The target, a YolD-like protein: MNEHLKRGNLLWEGSRMFLPEHKEALLKQKEEEQKVPKPELDEQAFQEIGLVILDALNHTLPVRIDYWTLGNIKQAGGLVDRVNQREQQIHLETANGSLTLNFSDLINAELL

The starting design, an 82-residue minibinder: DEDEDEEEELEEIIRMLVRLARLMKRRLRRRGGMSPEELEEKVMRRLEPFLRYFLEQMGIEVSEEEFSELMARVFREFRRAQ

Folding the sequences together gives this model.
Amino acid sequence: MNEHLKRGNLLWEGSRMFLPEHKEALLKQKEEEQKVPKPELDEQAFQEIGLVILDALNHTLPVRIDYWTLGNIKQAGGLVDRVNQREQQIHLETANGSLTLNFSDLINAELL
Amino acid sequence: DEDEDEEEELEEIIRMLVRLARLMKRRLRRRGGMSPEELEEKVMRRLEPFLRYFLEQMGIEVSEEEFSELMARVFREFRRAQ
Repeated sequence: MNEHLKRGNLLWEGSRMFLPEHKEALLKQKEEEQKVPKPELDEQAFQEIGLVILDALNHTLPVRIDYWTLGNIKQAGGLVDRVNQREQQIHLETANGSLTLNFSDLINAELL
Repeated sequence: DEDEDEEEELEEIIRMLVRLARLMKRRLRRRGGMSPEELEEKVMRRLEPFLRYFLEQMGIEVSEEEFSELMARVFREFRRAQ
């Protein structure tokens, strides 16, 4: 796992511009300008992500997940609800609802 | 108005933490082996990283005392919601 990617993720750093209409417009513009291909992870990085997720699941620990979706890199904090090996998905419960993520879209995982 | 905007953001964070606290409590209770008091204490301690995470996401800086007061507000709301 490459921890440098997690420390410099400007897409997730806070902004004092919390007005809904202004923030929404800025985010939409950034998404269109920053479309990226799905990052490739080596086997060791992927294994480390799996270990963090299982630890969070087994011990009910808060976790932060970085993931790729539709050309964007996003982050969600929550509790791992289950790991579905058959469907190759994790189920994350966040403050805003349930989120289902494919194993192949996971970029990083970190206990909070 | 600046104070009102920050308080609205803090209320949102508290609501999110109470939701996560309820989920966390349900899962830890299924494991068994804890008194109700022990369960609540464990939930509240594990919520602290969530509070730090949400404060960071919203760009809100707090002192140690303010952090403790926010956790106390979360606990109070968590107890009331049960």

The site ran across the target's Leu57 to Arg64 segment, its Gln75 to Asp81 strand, its Glu93 to Asn96 stretch and its terminal Leu112. Binder helix 1 lay along target Thr60, Leu79, Asp81 and Ala95, while helix 2 covered target Pro62, Arg64, Gln75 and Leu112. All structures and binding changes here came from a computational model, not from measurement. Each candidate made one mutation in the parent, the best binder up to that point.

## Candidate 1: Tyr53Glu

Tyr53, on helix 2, rested against target Arg64, Gly77 and Leu112 and hydrogen-bonded to Gln75. Predicted affinity for the Tyr53Glu variant fell sharply. Glutamate formed a salt bridge with target Arg64 and touched Trp12 and Leu112, but lost Gln75 and Gly77. The charge pair apparently could not replace the ring's packing and hydrogen bond.

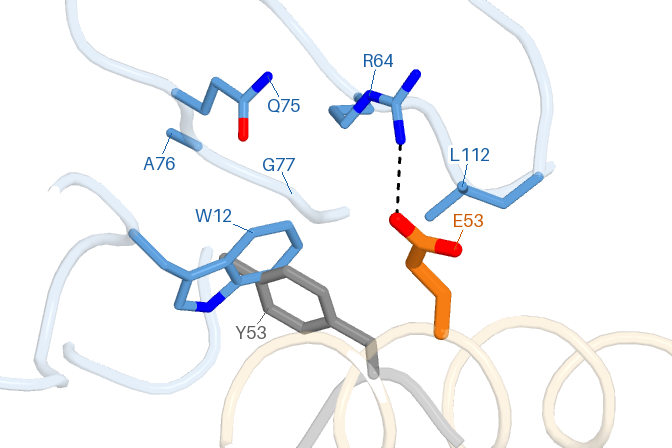
Tyr53Glu, with the old side chain gray, the new one orange, and target residues including Arg64, Gln75 and Leu112 blue. In every panel, a dashed line is a polar contact in that particular model; only those that persist from model to model count as bonds in the text.

## Candidate 2: Leu28Lys

Leu28, on helix 1, leaned on target Thr60. The Leu28Lys variant was predicted to perform far worse than the parent. The model could not place it reliably, leaving its contacts unknown; a charge may be poorly tolerated where leucine covered the threonine.

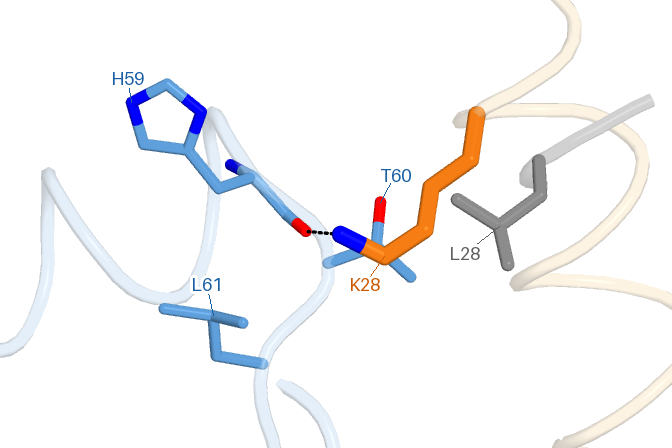
Leu28Lys beside target His59, Thr60 and Leu61.

## Candidate 3: Leu20Ala

Leu20, on helix 1, sat against target Thr94 and Ala95. Compared with the parent, the binder carrying Leu20Ala showed a large loss of predicted affinity. No dependable binding arrangement emerged. Alanine was probably too small to fill the space.

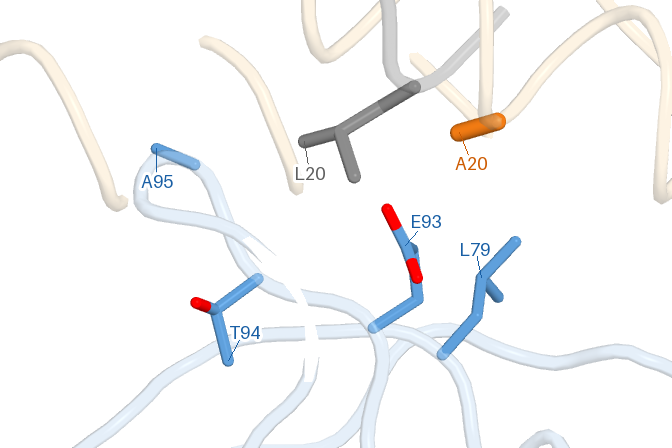
Leu20Ala near target Leu79, Thr94 and Ala95.

## Candidate 4: Leu20Ile

The same leucine, against target Thr94 and Ala95, became its isomer. Given Leu20Ile, the model expected diminished binding. Isoleucine kept target Ala95 and traded Thr94 for Leu79, while binder Phe50 lost its contact with that leucine. Shape seemed to matter here as well as hydrophobic bulk.

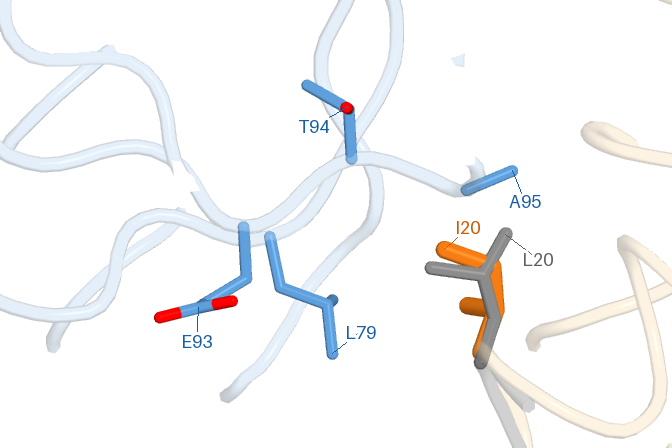
Leu20Ile with target Leu79, Thr94 and Ala95.

## Candidate 5: Glu9Ser

Glu9, early in helix 1, had no lasting target contact. Predicted affinity for the Glu9Ser variant stayed about the same, and the parent was retained. Serine had none either, and new contacts elsewhere, from binder Tyr53 to the target Gly77 backbone and binder Phe54 to target Ala95, brought no evident benefit.

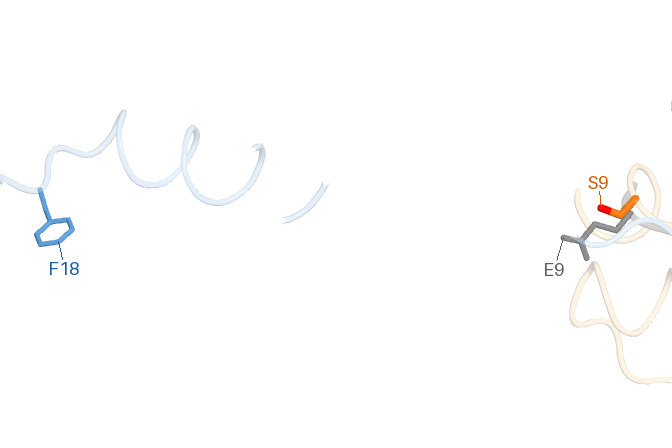
Glu9Ser with target Phe18.

## Candidate 6: Phe50Lys

Phe50, on helix 2, nestled among target Pro62, Gly78, Leu79 and Leu112. In the model, the Phe50Lys variant performed far worse than the parent. Its placement was uncertain, but burying a charge in this nonpolar patch would likely be costly.

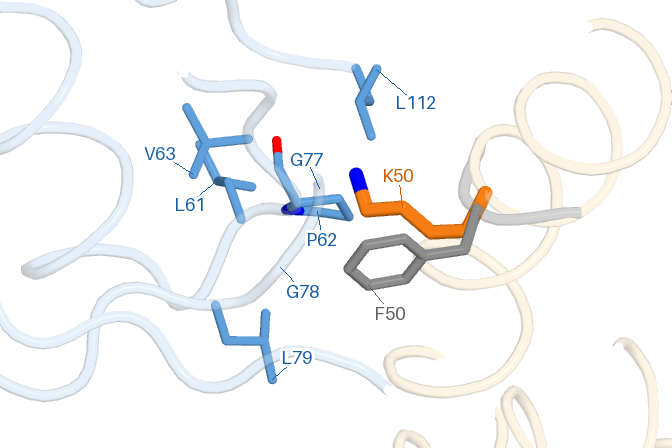
Phe50Lys, overlaid on the parent's pose, among target Pro62, Gly78, Leu79 and Leu112.

## Candidate 7: Arg27Pro

Arg27, on helix 1, touched target Thr60, hydrogen-bonded to the Val80 backbone and formed a salt bridge with Asp81. Relative to the parent, Arg27Pro brought a steep loss of computed affinity. The complex could not be modelled with confidence. Proline removed the charge and, lacking a backbone amide hydrogen, probably disrupted the helix too.

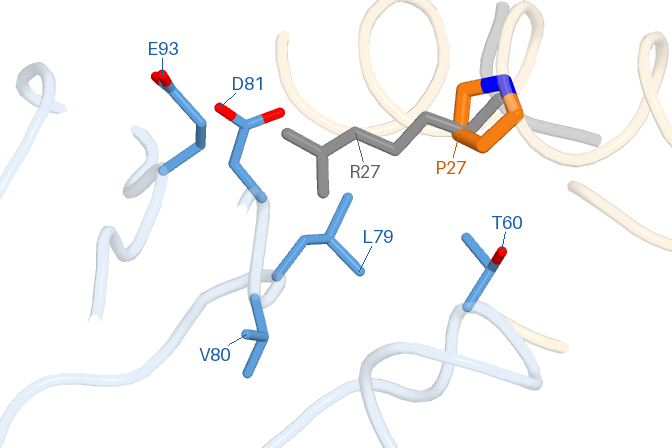
Arg27Pro facing target Thr60, Val80 and Asp81.

## Candidate 8: Tyr53Arg

Tyr53, which met target Arg64, Gln75, Gly77 and Leu112, became positively charged. Given Tyr53Arg, the model expected greatly diminished binding. It found no trustworthy pose. Losing the ring was the likely cost shared with glutamate, perhaps compounded by repulsion from target Arg64.

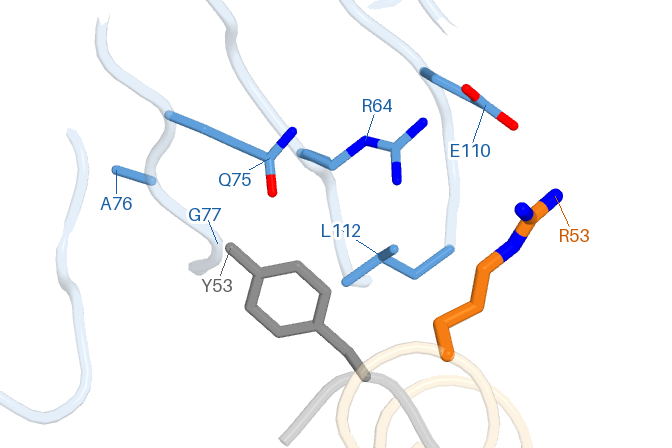
Tyr53Arg, overlaid on the parent's pose, near target Arg64, Gln75 and Leu112.

## Candidate 9: Met24Ile

Met24, on helix 1, contacted target Leu79. Predicted affinity for the Met24Ile variant rose substantially, and it became the parent. Isoleucine reached target Thr60 as well as Leu79. Binder Arg46 and Pro49 also gained target Pro62, with Arg46 leaving target Leu61. The stiffer, branched side chain may have seated both helices more snugly.

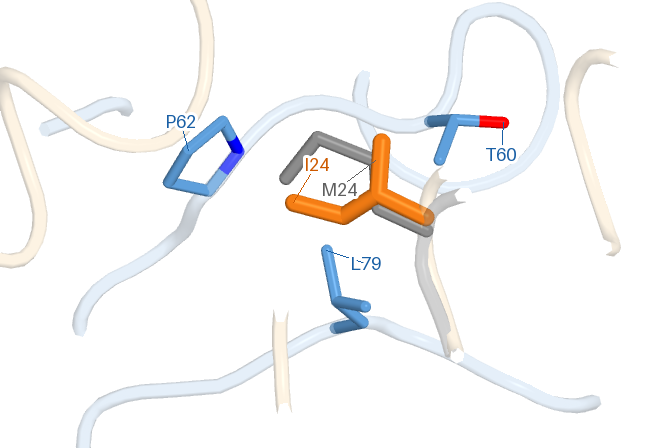
Met24Ile with target Thr60, Pro62 and Leu79.

## Candidate 10: Glu56Arg

Glu56, on helix 2, made no persistent target contact. The Glu56Arg variant was predicted to perform on par with the parent and was not kept. Arginine also stayed clear of the target, presumably explaining why reversing the charge mattered little.

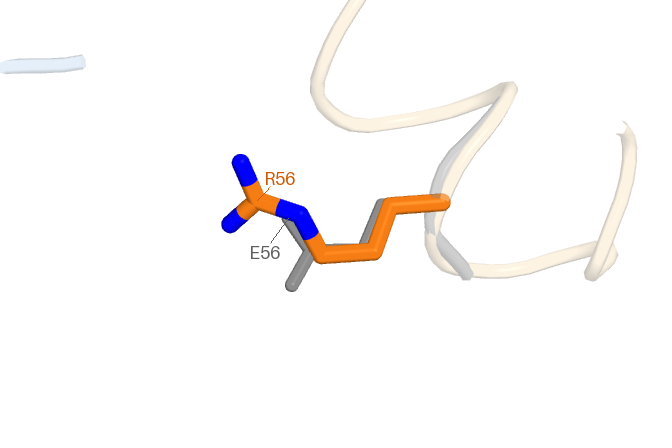
Glu56Arg, with the parent overlaid on the variant's pose and no target residue close enough to draw.

## Candidate 11: Leu20Ala

In the Ile24 parent, Leu20 rested on target Ala95. Compared with that parent, the Leu20Ala binder showed a large loss of predicted affinity. Alanine only grazed target Leu79, and binder Pro49 and Tyr53 lost packing against target Pro62 and Gln75, respectively. The position still appeared to need bulk.

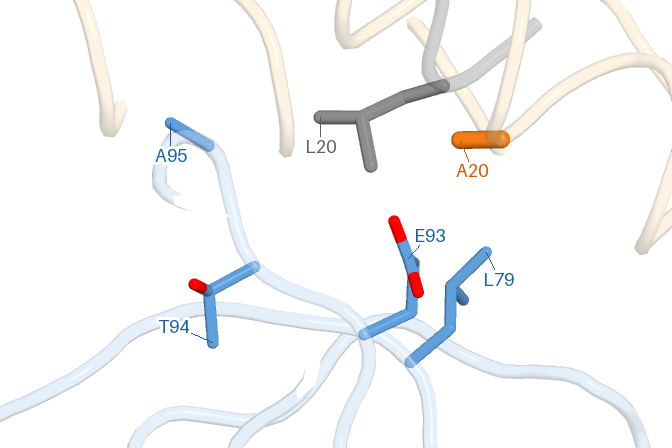
Leu20Ala beside target Leu79, Thr94 and Ala95.

## Candidate 12: Arg31Ser

Arg31, late in helix 1, touched target His59 and hydrogen-bonded to Thr60 and the Asn58 backbone. Given Arg31Ser, the model expected essentially unaltered binding, and arginine stayed. Serine held none of these contacts, suggesting that they added little, perhaps because water could replace the hydrogen bonds.

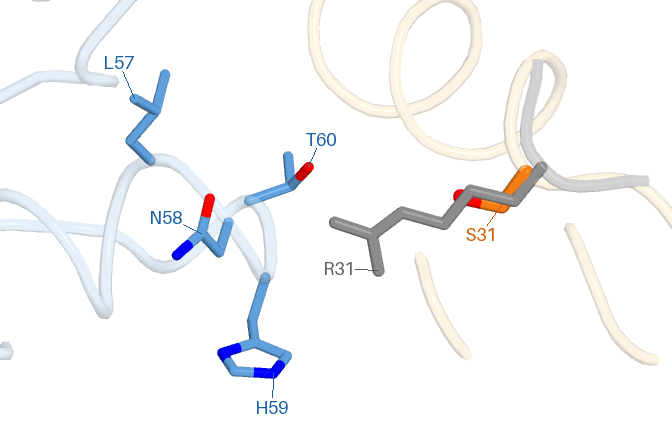
Arg31Ser near target Asn58, His59 and Thr60.

## Candidate 13: Arg27Lys

Arg27 still engaged target Thr60, Asp81 and the Val80 backbone. Predicted affinity for the Arg27Lys variant went up, and the mutation joined Met24Ile in the parent. Lysine gave up the target Val80 hydrogen bond but lay against Thr60 and Leu79 and formed salt bridges with both Asp81 and Glu93. Pairing with both acids plausibly explained the gain.

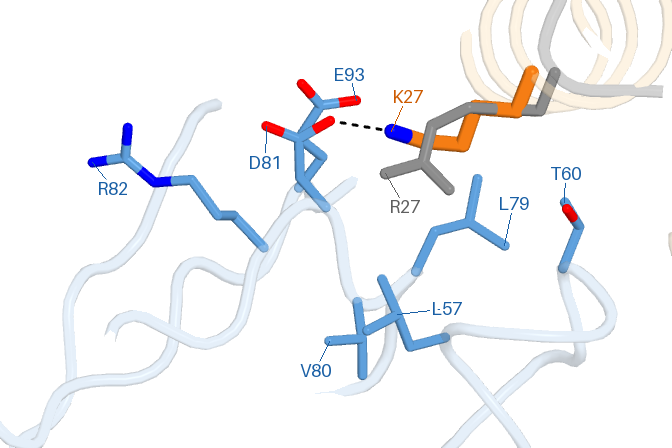
Arg27Lys among target Thr60, Leu79, Asp81 and Glu93.

## Candidate 14: Met16Ile

Met16, on helix 1, touched target Ala95. In the model, the Met16Ile variant performed on par with the parent and was set aside. Isoleucine kept that contact while others shifted around it, so either hydrophobic side chain seemed adequate.

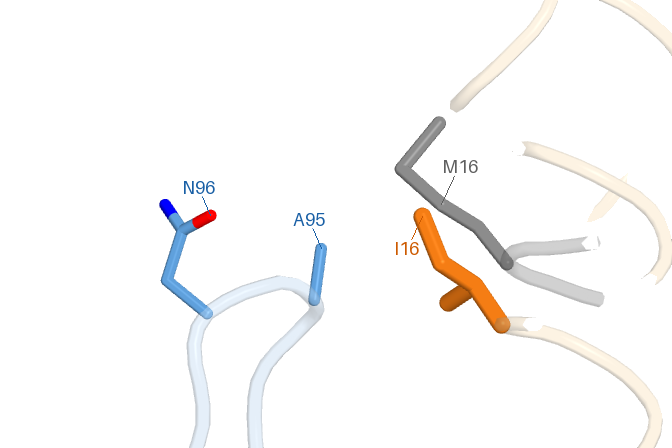
Met16Ile beside target Ala95 and Asn96.

## Candidate 15: Ile24Lys

Ile24 spanned target Thr60 and Leu79. Compared with the parent, the binder carrying Ile24Lys showed a severe loss of modelled affinity. No reliable complex emerged. A spot that accepted methionine and favored isoleucine was probably too nonpolar for a charge.

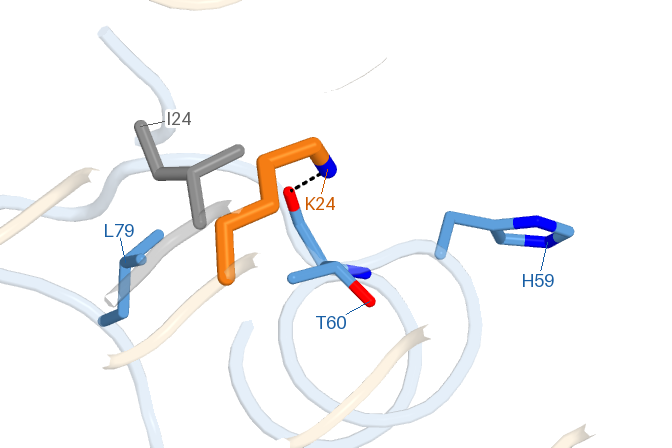
Ile24Lys facing target His59, Thr60 and Leu79.

## Candidate 16: Asp3Glu

Asp3, at the start of helix 1, had no stable target contact. Given Asp3Glu, the model expected much the same binding, and the parent stood. Glutamate kept the charge and likewise did not engage the target.

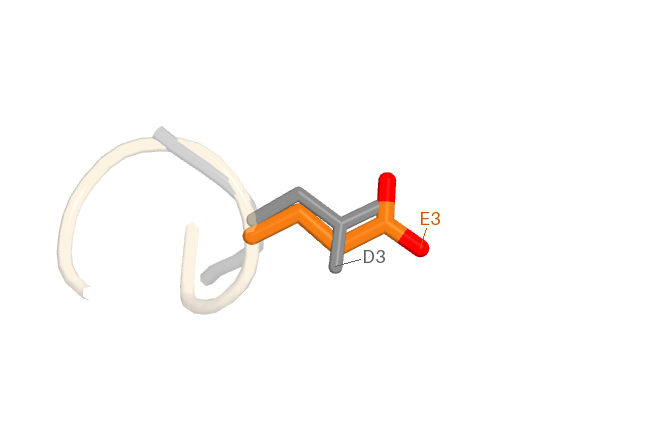
Asp3Glu, with no target residue close enough to draw.

## Candidate 17: Arg31Tyr

In this parent, Arg31 hydrogen-bonded to target Thr60 and the Leu57 and Asn58 backbones. Predicted affinity for the Arg31Tyr variant stayed about level, and it was not adopted. Tyrosine bonded to target Asn58 and Thr60 but not Leu57. Together with the serine result, this suggested a permissive position.

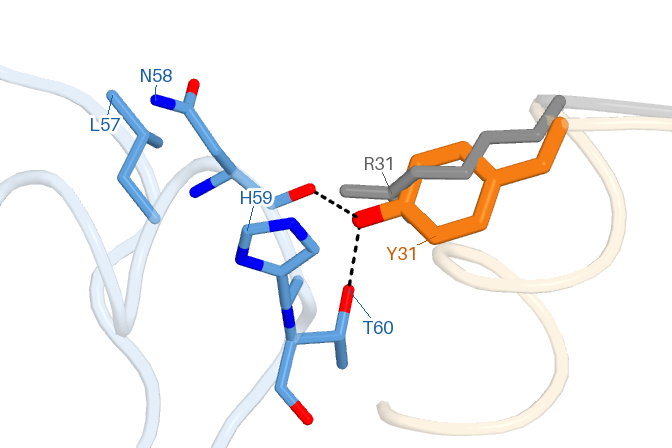
Arg31Tyr with target Leu57, Asn58 and Thr60.

## Candidate 18: Tyr53Glu

Tyr53 now lay against target Arg64, Gln75, Gly77 and Leu112, hydrogen-bonding to Gln75 and the Gly77 backbone. The Tyr53Glu variant was predicted to perform far worse than the parent. The binder shifted, and glutamate kept only target Leu112 and Arg64, forming a salt bridge with the latter. The helix 1 gains apparently had not made the ring dispensable.

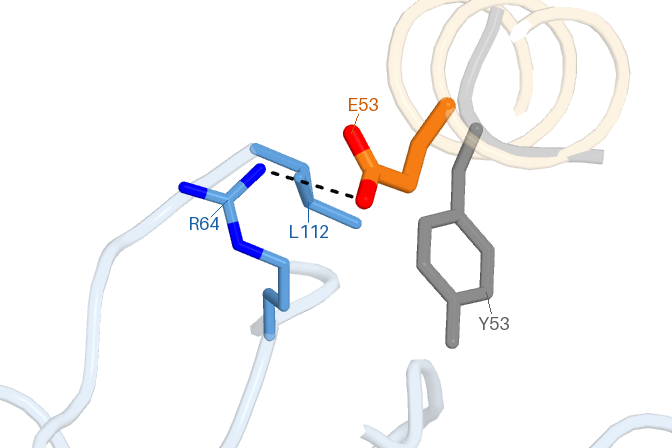
Tyr53Glu near target Arg64 and Leu112, with the parent overlaid on the variant's pose.

## Candidate 19: Leu23Ile

Leu23, on helix 1, leaned against target Glu93. Compared with the parent, the Leu23Ile binder showed no appreciable change in predicted affinity and was not carried forward. Isoleucine added contact with target Leu79 while binder Lys27 lost it, possibly an even trade.

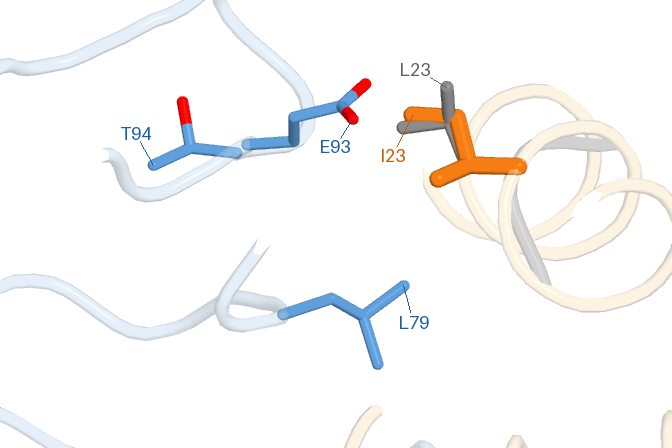
Leu23Ile beside target Leu79, Glu93 and Thr94.

## The final design and what the predictions favored

The best design carried Met24Ile and Arg27Lys: DEDEDEEEELEEIIRMLVRLARLIKRKLRRRGGMSPEELEEKVMRRLEPFLRYFLEQMGIEVSEEEFSELMARVFREFRRAQ

Its interface was modelled with confidence, and its predicted binding was far better than the starting design's.

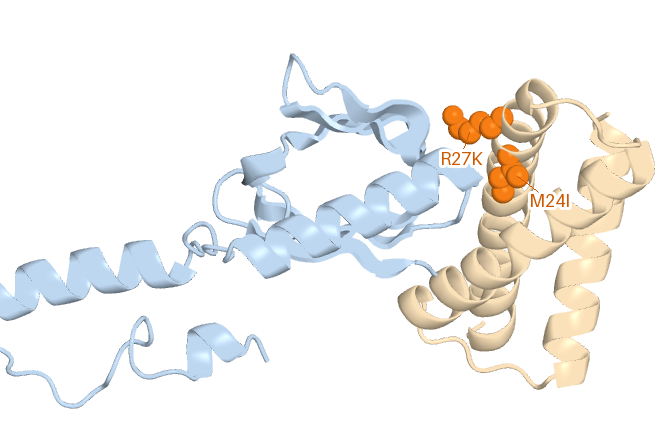
The final complex, with the target pale blue, the binder pale orange, and the Met24Ile and Arg27Lys side chains as orange spheres.

The predictions favored a hydrophobic center with polar contacts around it. On helix 1, that meant leucine at position 20 against target Thr94 and Ala95, isoleucine at 24 across target Thr60 and Leu79, leucine at 28 on target Thr60, and lysine at 27 pairing with target Asp81 and Glu93. On helix 2, it meant Phe50 in the nonpolar patch around target Pro62, and Tyr53 packing against target Arg64 and Leu112 while bonding to Gln75. Only charged replacements were tried at 28, 50 and 53, so other uncharged residues there remained untested.

Binder positions 3, 9, 16, 23, 31 and 56 tolerated the mutations tried without benefit. The predictions disfavored shrinking or β-branching Leu20, proline at 27, and charge at 24, 28, 50 or 53, even where it created a salt bridge.